# Shaping a nanobody against a PqqD family protein

The target is a PqqD family protein from Pseudorhodoplanes sp., or possibly one domain of it: MSVTAVGTTGVGVTVDSVLVRDMTVAAAPIDSGVAVLDLRAGNYVALNAVAGEIWFMLSEPRRVNEIFDILAADYGVGRATLLRDVLPFLQTLVDKRLVRPLDRSEIR

The starting binder is a nanobody (VHH): QVQLVESGGGLVQAGGSLRLSCAASGRIFMTSAMGWFRQAPGKEREFVAVVSLLSGSTDYAHSVKGRFTISRDNAKNTVYLQMNSLKPEDTAVYYCAVLLEDLFGNEETYWGQGTQVTVSS

Residues are numbered sequentially along each chain, without an antibody numbering scheme. Every complex here is modelled, and every outcome is a prediction from those models rather than a measurement.

The site is largely helical. The target's V50, A51, I54, Y75, V86, F89 and L93 offer hydrophobic surface, extended by V45 and L47 on a strand and V77 in a loop. Its polar features include the loop residue N48 and the helical residues T81, R84 and D85.

The starting nanobody uses all three binding loops. CDR1 lies against the target's T81, R84 and D85 and reaches V50. CDR2 meets V50, Y75 and V77. CDR3 hydrogen-bonds to N48 and sets its own L103 and F104 against the hydrophobic surface around the target's F89.

## Step 1: T31Q

With T31Q in the binder's CDR1, the design ranks far worse than the start. The threonine rests against the target's V50, whereas the glutamine variant has no reliably modelled binding position. A longer polar side chain may fit poorly in a spot that suits compact threonine. The starting design stays.

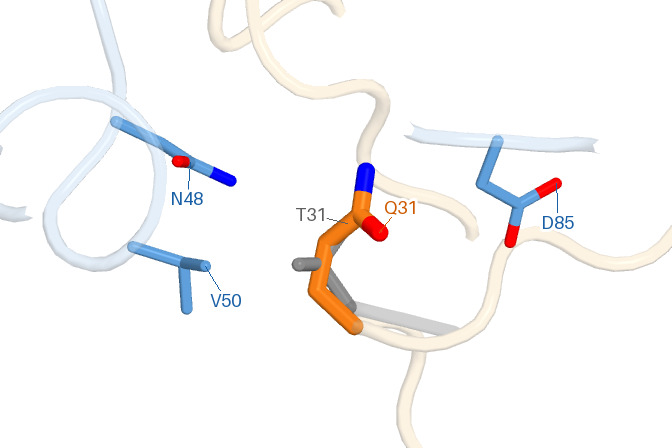
T31Q, with the old side chain in gray, the new one in orange and the target's N48, V50 and D85 in blue. Here and below, any dashes link polar atoms that lie close in one sampled model; the description keeps to bonds found in a majority of the models.

## Step 2: L103F

The replacement L103F puts an aromatic ring in CDR3, and predicted affinity rises. The leucine touches the target's V50, A51, V86 and F89, while its backbone hydrogen-bonds to the backbone of N48. Phenylalanine keeps all of this and also reaches I54 and D85, which suggests that the larger ring fills the hydrophobic space between the helices more completely.

Elsewhere, the binder's T31 gains a hydrogen bond to the target's N48, and its F104 loses touch with L93. L103F is carried forward.

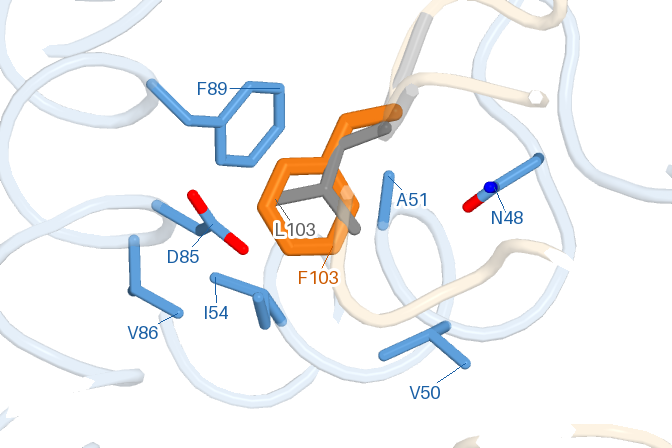
L103F among the target's N48, V50, A51, I54, D85, V86 and F89.

## Step 3: D102N

D102N turns a CDR3 carboxylate into a neutral amide, and the result ranks far worse than the best design so far. The aspartate's backbone hydrogen-bonds to the target's N48. Asparagine could in principle do the same, yet the variant cannot be placed on the target with confidence. The contacts do not explain so large a drop, and D102 is kept.

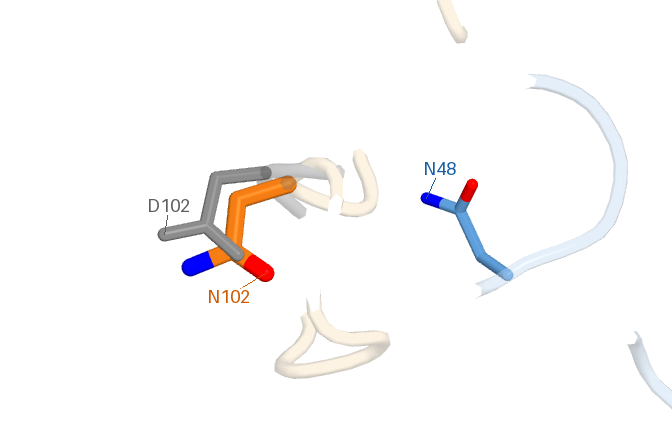
D102N beside the target's N48.

## Step 4: M30I

The modelled interface deteriorates sharply with M30I in CDR1. Methionine lies against the target's T81, D85 and V86. Isoleucine still touches T81 and D85 and keeps the hydrogen bond from its backbone to D85, but it no longer reaches V86. The neighbouring T31 also loses its bond to the target's N48.

Both side chains are hydrophobic, so shape is the likely difference: methionine is long and flexible, while isoleucine branches close to the backbone. M30 stays.

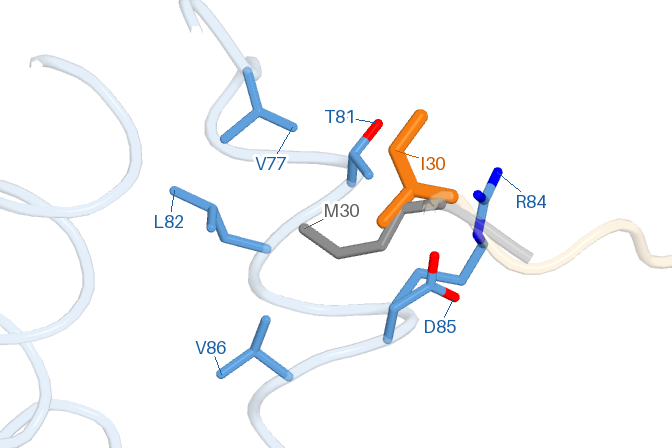
M30I with the target's V77, T81, L82, R84, D85 and V86.

## Step 5: I28P

I28P introduces a proline into CDR1, and the design ranks better. Position 28 hydrogen-bonds through its backbone to the target's R84 both before and after. The contacts change next door, where the binder's R27 gives up its salt bridge with D85 and its hydrogen bond to the backbone of R84, and now bonds to R84 through its own backbone.

Proline restricts backbone motion, so it may favor a loop shape that suits this helix even without the salt bridge. The best design so far now carries L103F and I28P.

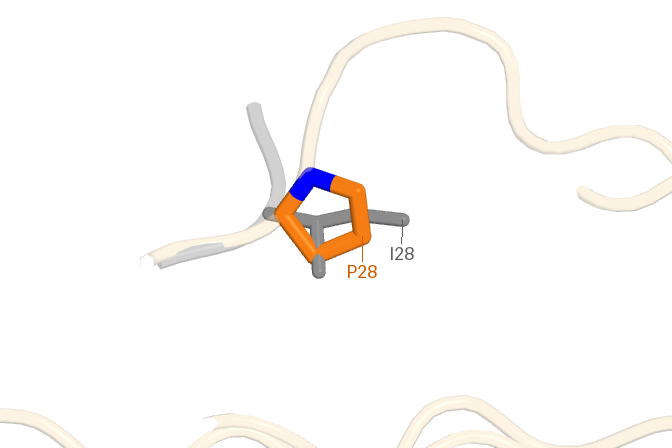
I28P, with no target residue near enough to be drawn.

## Step 6: F29R

Predicted affinity falls steeply when F29R places an arginine in CDR1. In the best design so far, the phenylalanine leans on the target's D85. A positive charge might seem a natural partner for that aspartate, but the variant yields no trustworthy arrangement of the complex. The ring may supply packing that a flexible, charged chain cannot, and F29 is retained.

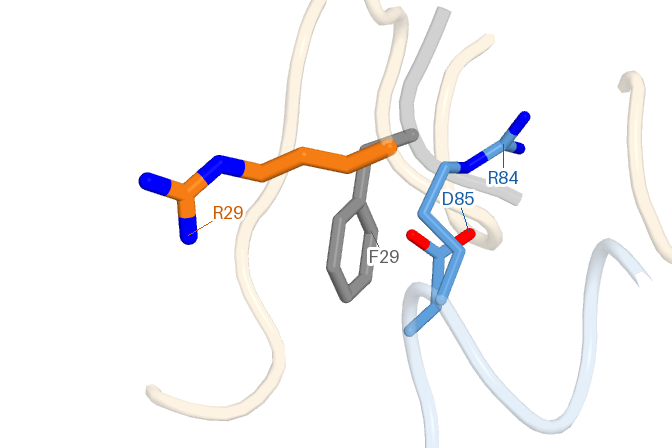
F29R near the target's R84 and D85.

## Step 7: F29N

F29N puts a small neutral amide at the same position and ranks far worse. Like the ring, asparagine touches the target's D85. The losses are farther away: the binder's L54 parts from V77, its F103 from I54, and its E101 no longer hydrogen-bonds to N48. Its F104 gains contact with the target's K96.

Changes in both other loops suggest that F29 helps set how the whole nanobody sits. The replacement is dropped.

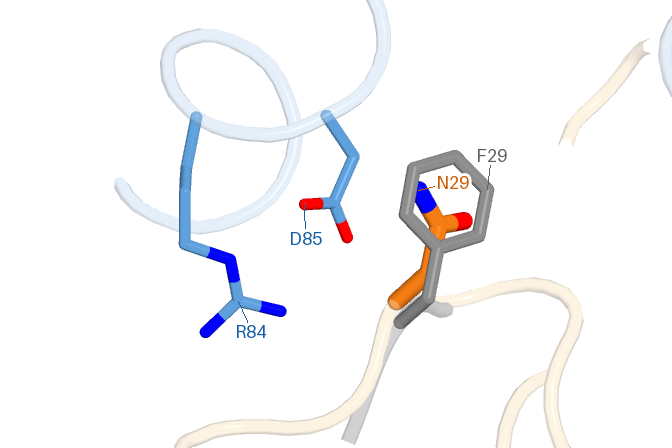
F29N alongside the target's R84 and D85.

## Step 8: D102G

D102G removes a CDR3 side chain altogether, and the modelled interface deteriorates greatly. Glycine preserves the backbone hydrogen bond to the target's N48, but the adjacent E101 loses its own bond to that residue. The binder's F104 picks up contacts with the target's L93 and K96, evidently without making up the difference.

Since asparagine also fares badly, the aspartate may help through its charge or by shaping the loop. D102 remains.

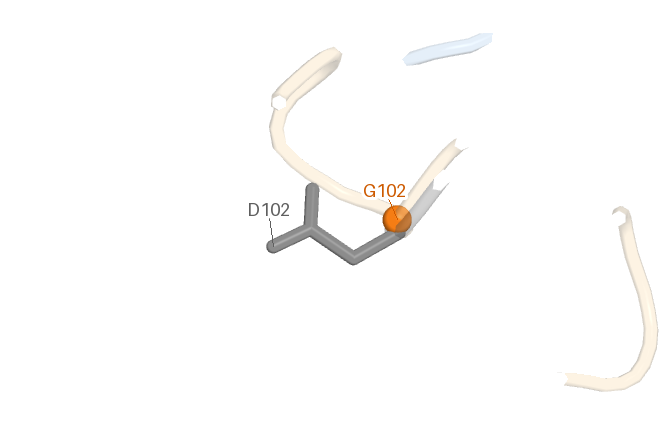
D102G, with no target residue close enough to appear.

## Step 9: F29S

With F29S in CDR1, predicted affinity falls a long way. Where phenylalanine rests on the target's D85, serine only grazes R84 and D85. Its neighbours loosen too: R27 loses its backbone bond to the target's R84, M30 its contact with V86, and T31 its bond to N48. This pattern fits a ring that braces CDR1, and the phenylalanine stays.

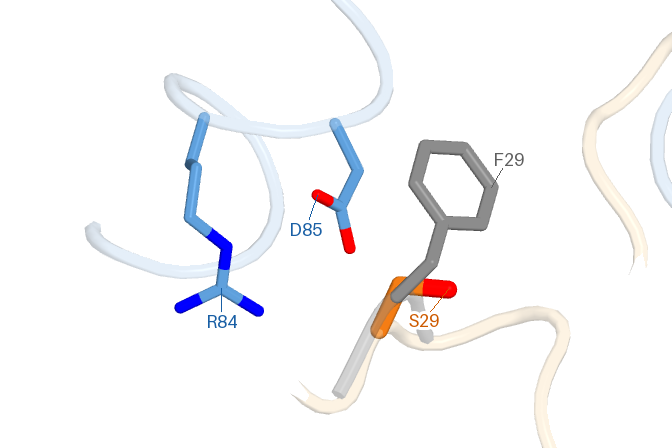
F29S with the target's R84 and D85.

## Step 10: R27L

The CDR1 replacement R27L ranks far worse than the best design so far. Arginine hydrogen-bonds to the target's T81, lies along R84 and bonds to R84 through its backbone. Leucine keeps only the backbone bond.

The binder's F29 gains a backbone bond to D85, but P28 loses its bond to R84, M30 its contact with T81, and T31 its bond to N48. Leucine probably lacks the reach and polar tip that hold this end of the loop in place. R27 is kept.

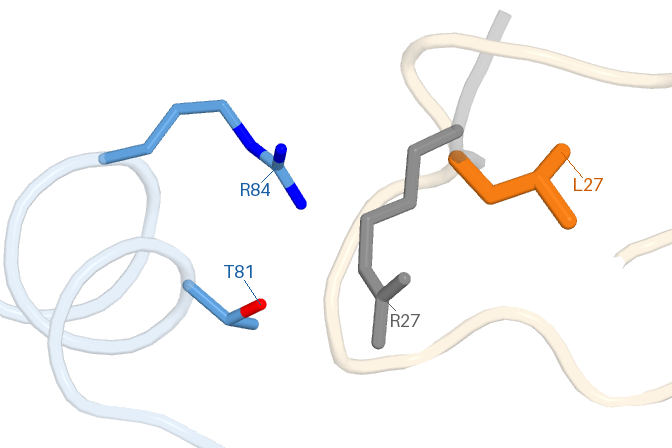
R27L next to the target's T81 and R84.

## Step 11: L54S

In CDR2, L54S makes the modelled interface deteriorate severely. Leucine nestles against the target's V50, Y75 and V77, while the serine variant's placement is too uncertain to read contacts from. A small hydroxyl-bearing side chain is probably a poor cover for this hydrophobic patch. The design keeps L54.

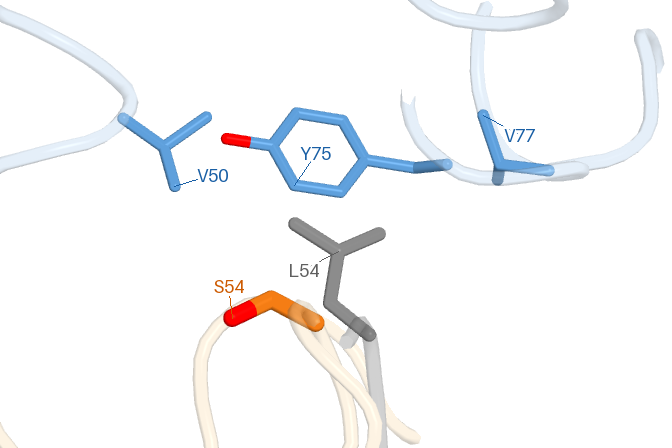
L54S, with the variant laid onto the earlier design's pose, beside the target's V50, Y75 and V77.

## Step 12: F29Y

F29Y adds just a hydroxyl to the CDR1 ring, and predicted affinity falls sharply. Phenylalanine sits against the target's D85, but with tyrosine no dependable binding geometry emerges. An aromatic ring alone is apparently not enough. The hydroxyl may be too bulky or too polar for its surroundings, and F29 is unchanged.

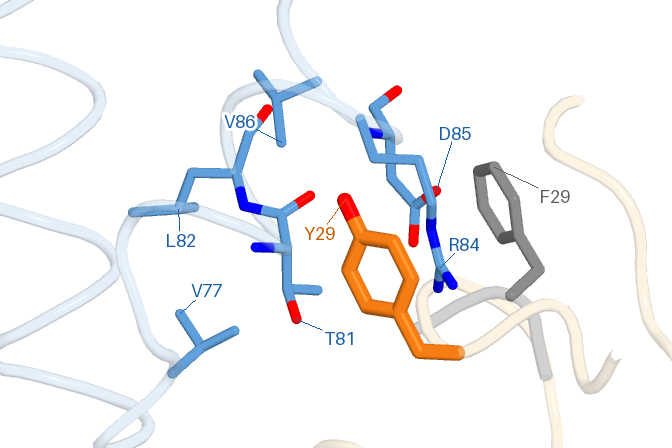
F29Y, with the variant superimposed on the earlier design's pose, among the target's V77, T81, L82, R84, D85 and V86.

## Step 13: D102N

D102N comes up again, now in a design containing P28, and again ranks far worse. The aspartate version has its backbone bond to the target's N48, while the asparagine version has no convincing docked position. The proline in CDR1 does not make this CDR3 replacement tolerable, so D102 stays.

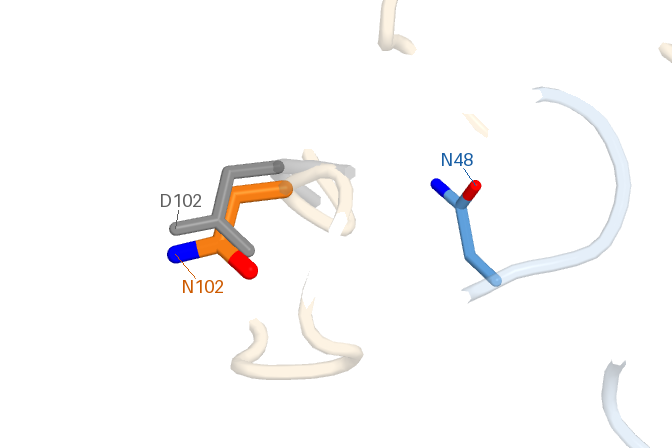
D102N shown with the target's N48.

## Step 14: S52R

S52R brings a long, charged side chain into CDR2, and predicted affinity falls far below that of the best design so far. Neither serine nor arginine makes a consistent contact with the target, so direct contacts offer no explanation. An effect on the binder's own loops is possible. S52 is retained.

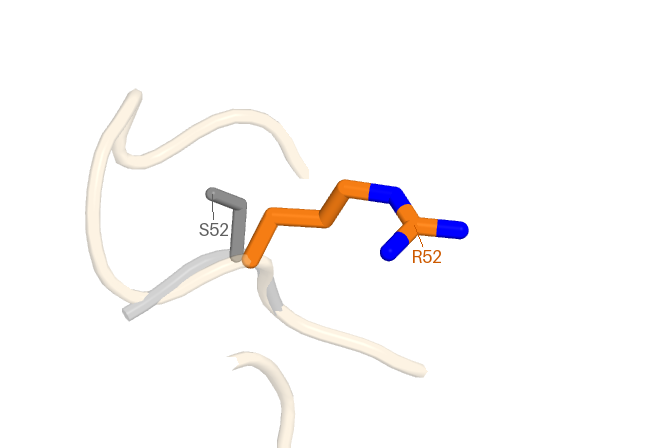
S52R, with the old binder laid onto the new pose and no target residue near enough to be drawn.

## Step 15: F29E

The modelled interface deteriorates heavily with F29E in CDR1. The original ring touches the target's D85, whereas the glutamate variant cannot be positioned reliably. Repulsion between the carboxylates could contribute, but positive and neutral replacements fare badly here too. Loss of phenylalanine's particular nonpolar shape is the likelier common cause, and F29 remains.

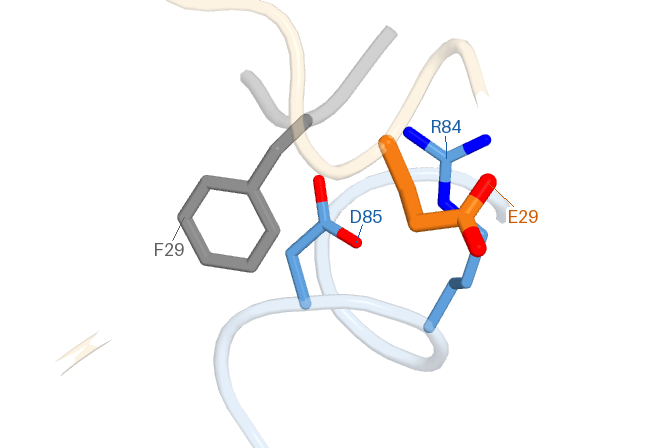
F29E, with the variant overlaid on the earlier design's pose, near the target's R84 and D85.

## Step 16: R27T

R27T puts a short polar residue in CDR1 and ranks far worse. Arginine bonds to the target's T81 and R84 and lies against the latter, but threonine merely brushes R84. The binder's P28 loses its backbone bond to R84, and M30 loses both its contact with T81 and its backbone bond to D85.

Taken with leucine, this suggests that arginine's length or charge matters beyond simple polarity. R27 stays.

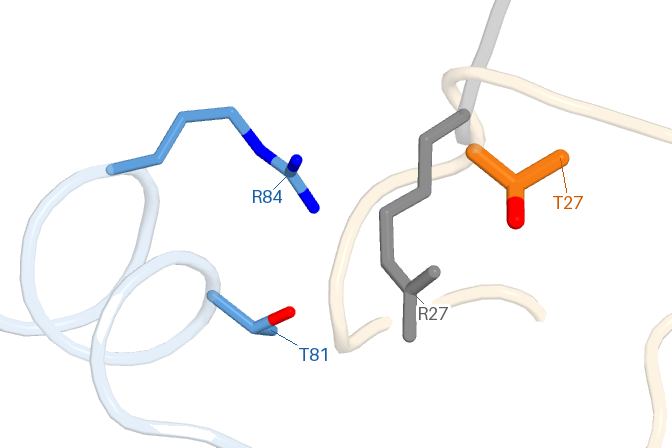
R27T by the target's T81 and R84.

## Step 17: T31P

T31P places another proline in CDR1, and predicted affinity falls steeply. Threonine touches the target's V50 and hydrogen-bonds to N48, while the proline variant leaves the complex poorly defined. Proline has no hydroxyl or backbone NH and may distort the loop. Together with glutamine, it points to a need for threonine's combination of small size and mixed polar and nonpolar character. T31 is kept.

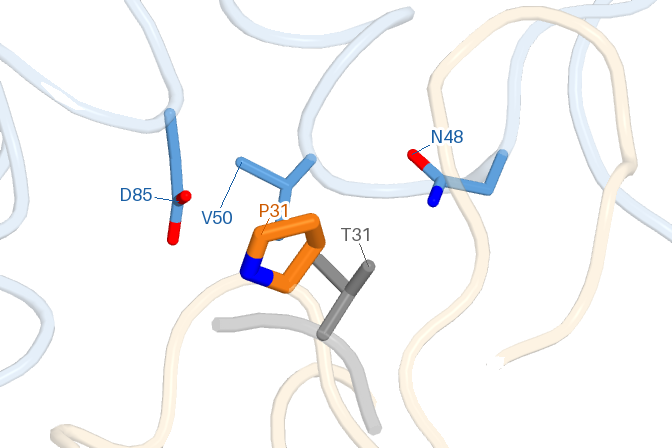
T31P with the target's N48, V50 and D85.

## The final design

The best design overall carries I28P and L103F. It ranks far better than the start, and its interface is predicted with confidence.

Its sequence is: QVQLVESGGGLVQAGGSLRLSCAASGRPFMTSAMGWFRQAPGKEREFVAVVSLLSGSTDYAHSVKGRFTISRDNAKNTVYLQMNSLKPEDTAVYYCAVLLEDFFGNEETYWGQGTQVTVSS

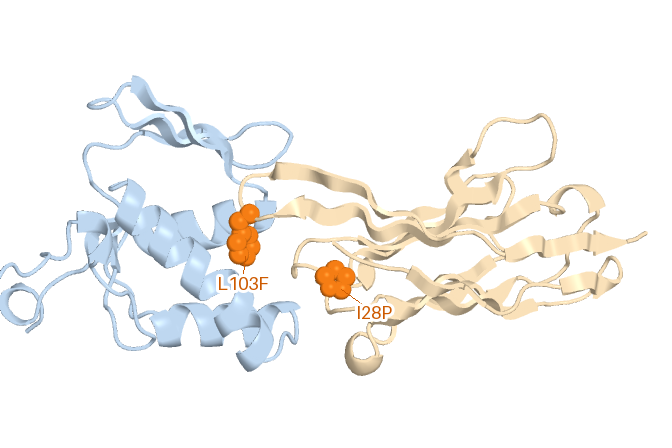
The whole final complex, with the target in pale blue, the binder in pale orange and the side chains that differ from the start as orange spheres.

## What this target wants from a binder

The predictions favor large nonpolar side chains over the target's hydrophobic surface. At binder position 103, phenylalanine is preferred to leucine and spans the target's V50, A51, I54, D85, V86 and F89. The binder's L54 covers V50, Y75 and V77. Its F104 covers V45, L47, F89 and T92, although no alternative is tested there.

Around the target's N48, the favored design supplies hydrogen bonds from T31, E101 and the backbones of D102 and F103. Along the target helix from T81 to V86, the models favor a specific run of CDR1 side chains: a long, charged arginine at 27, a rigid proline at 28, a nonpolar phenylalanine at 29 and a flexible methionine at 30.

They argue against shorter residues at binder position 27, polar or charged ones at 29 (even tyrosine), isoleucine at 30, glutamine or proline at 31, and serine at 54. They also disfavor arginine at 52 and asparagine or glycine at 102, so a side chain with no steady target contact of its own should not be assumed free to change.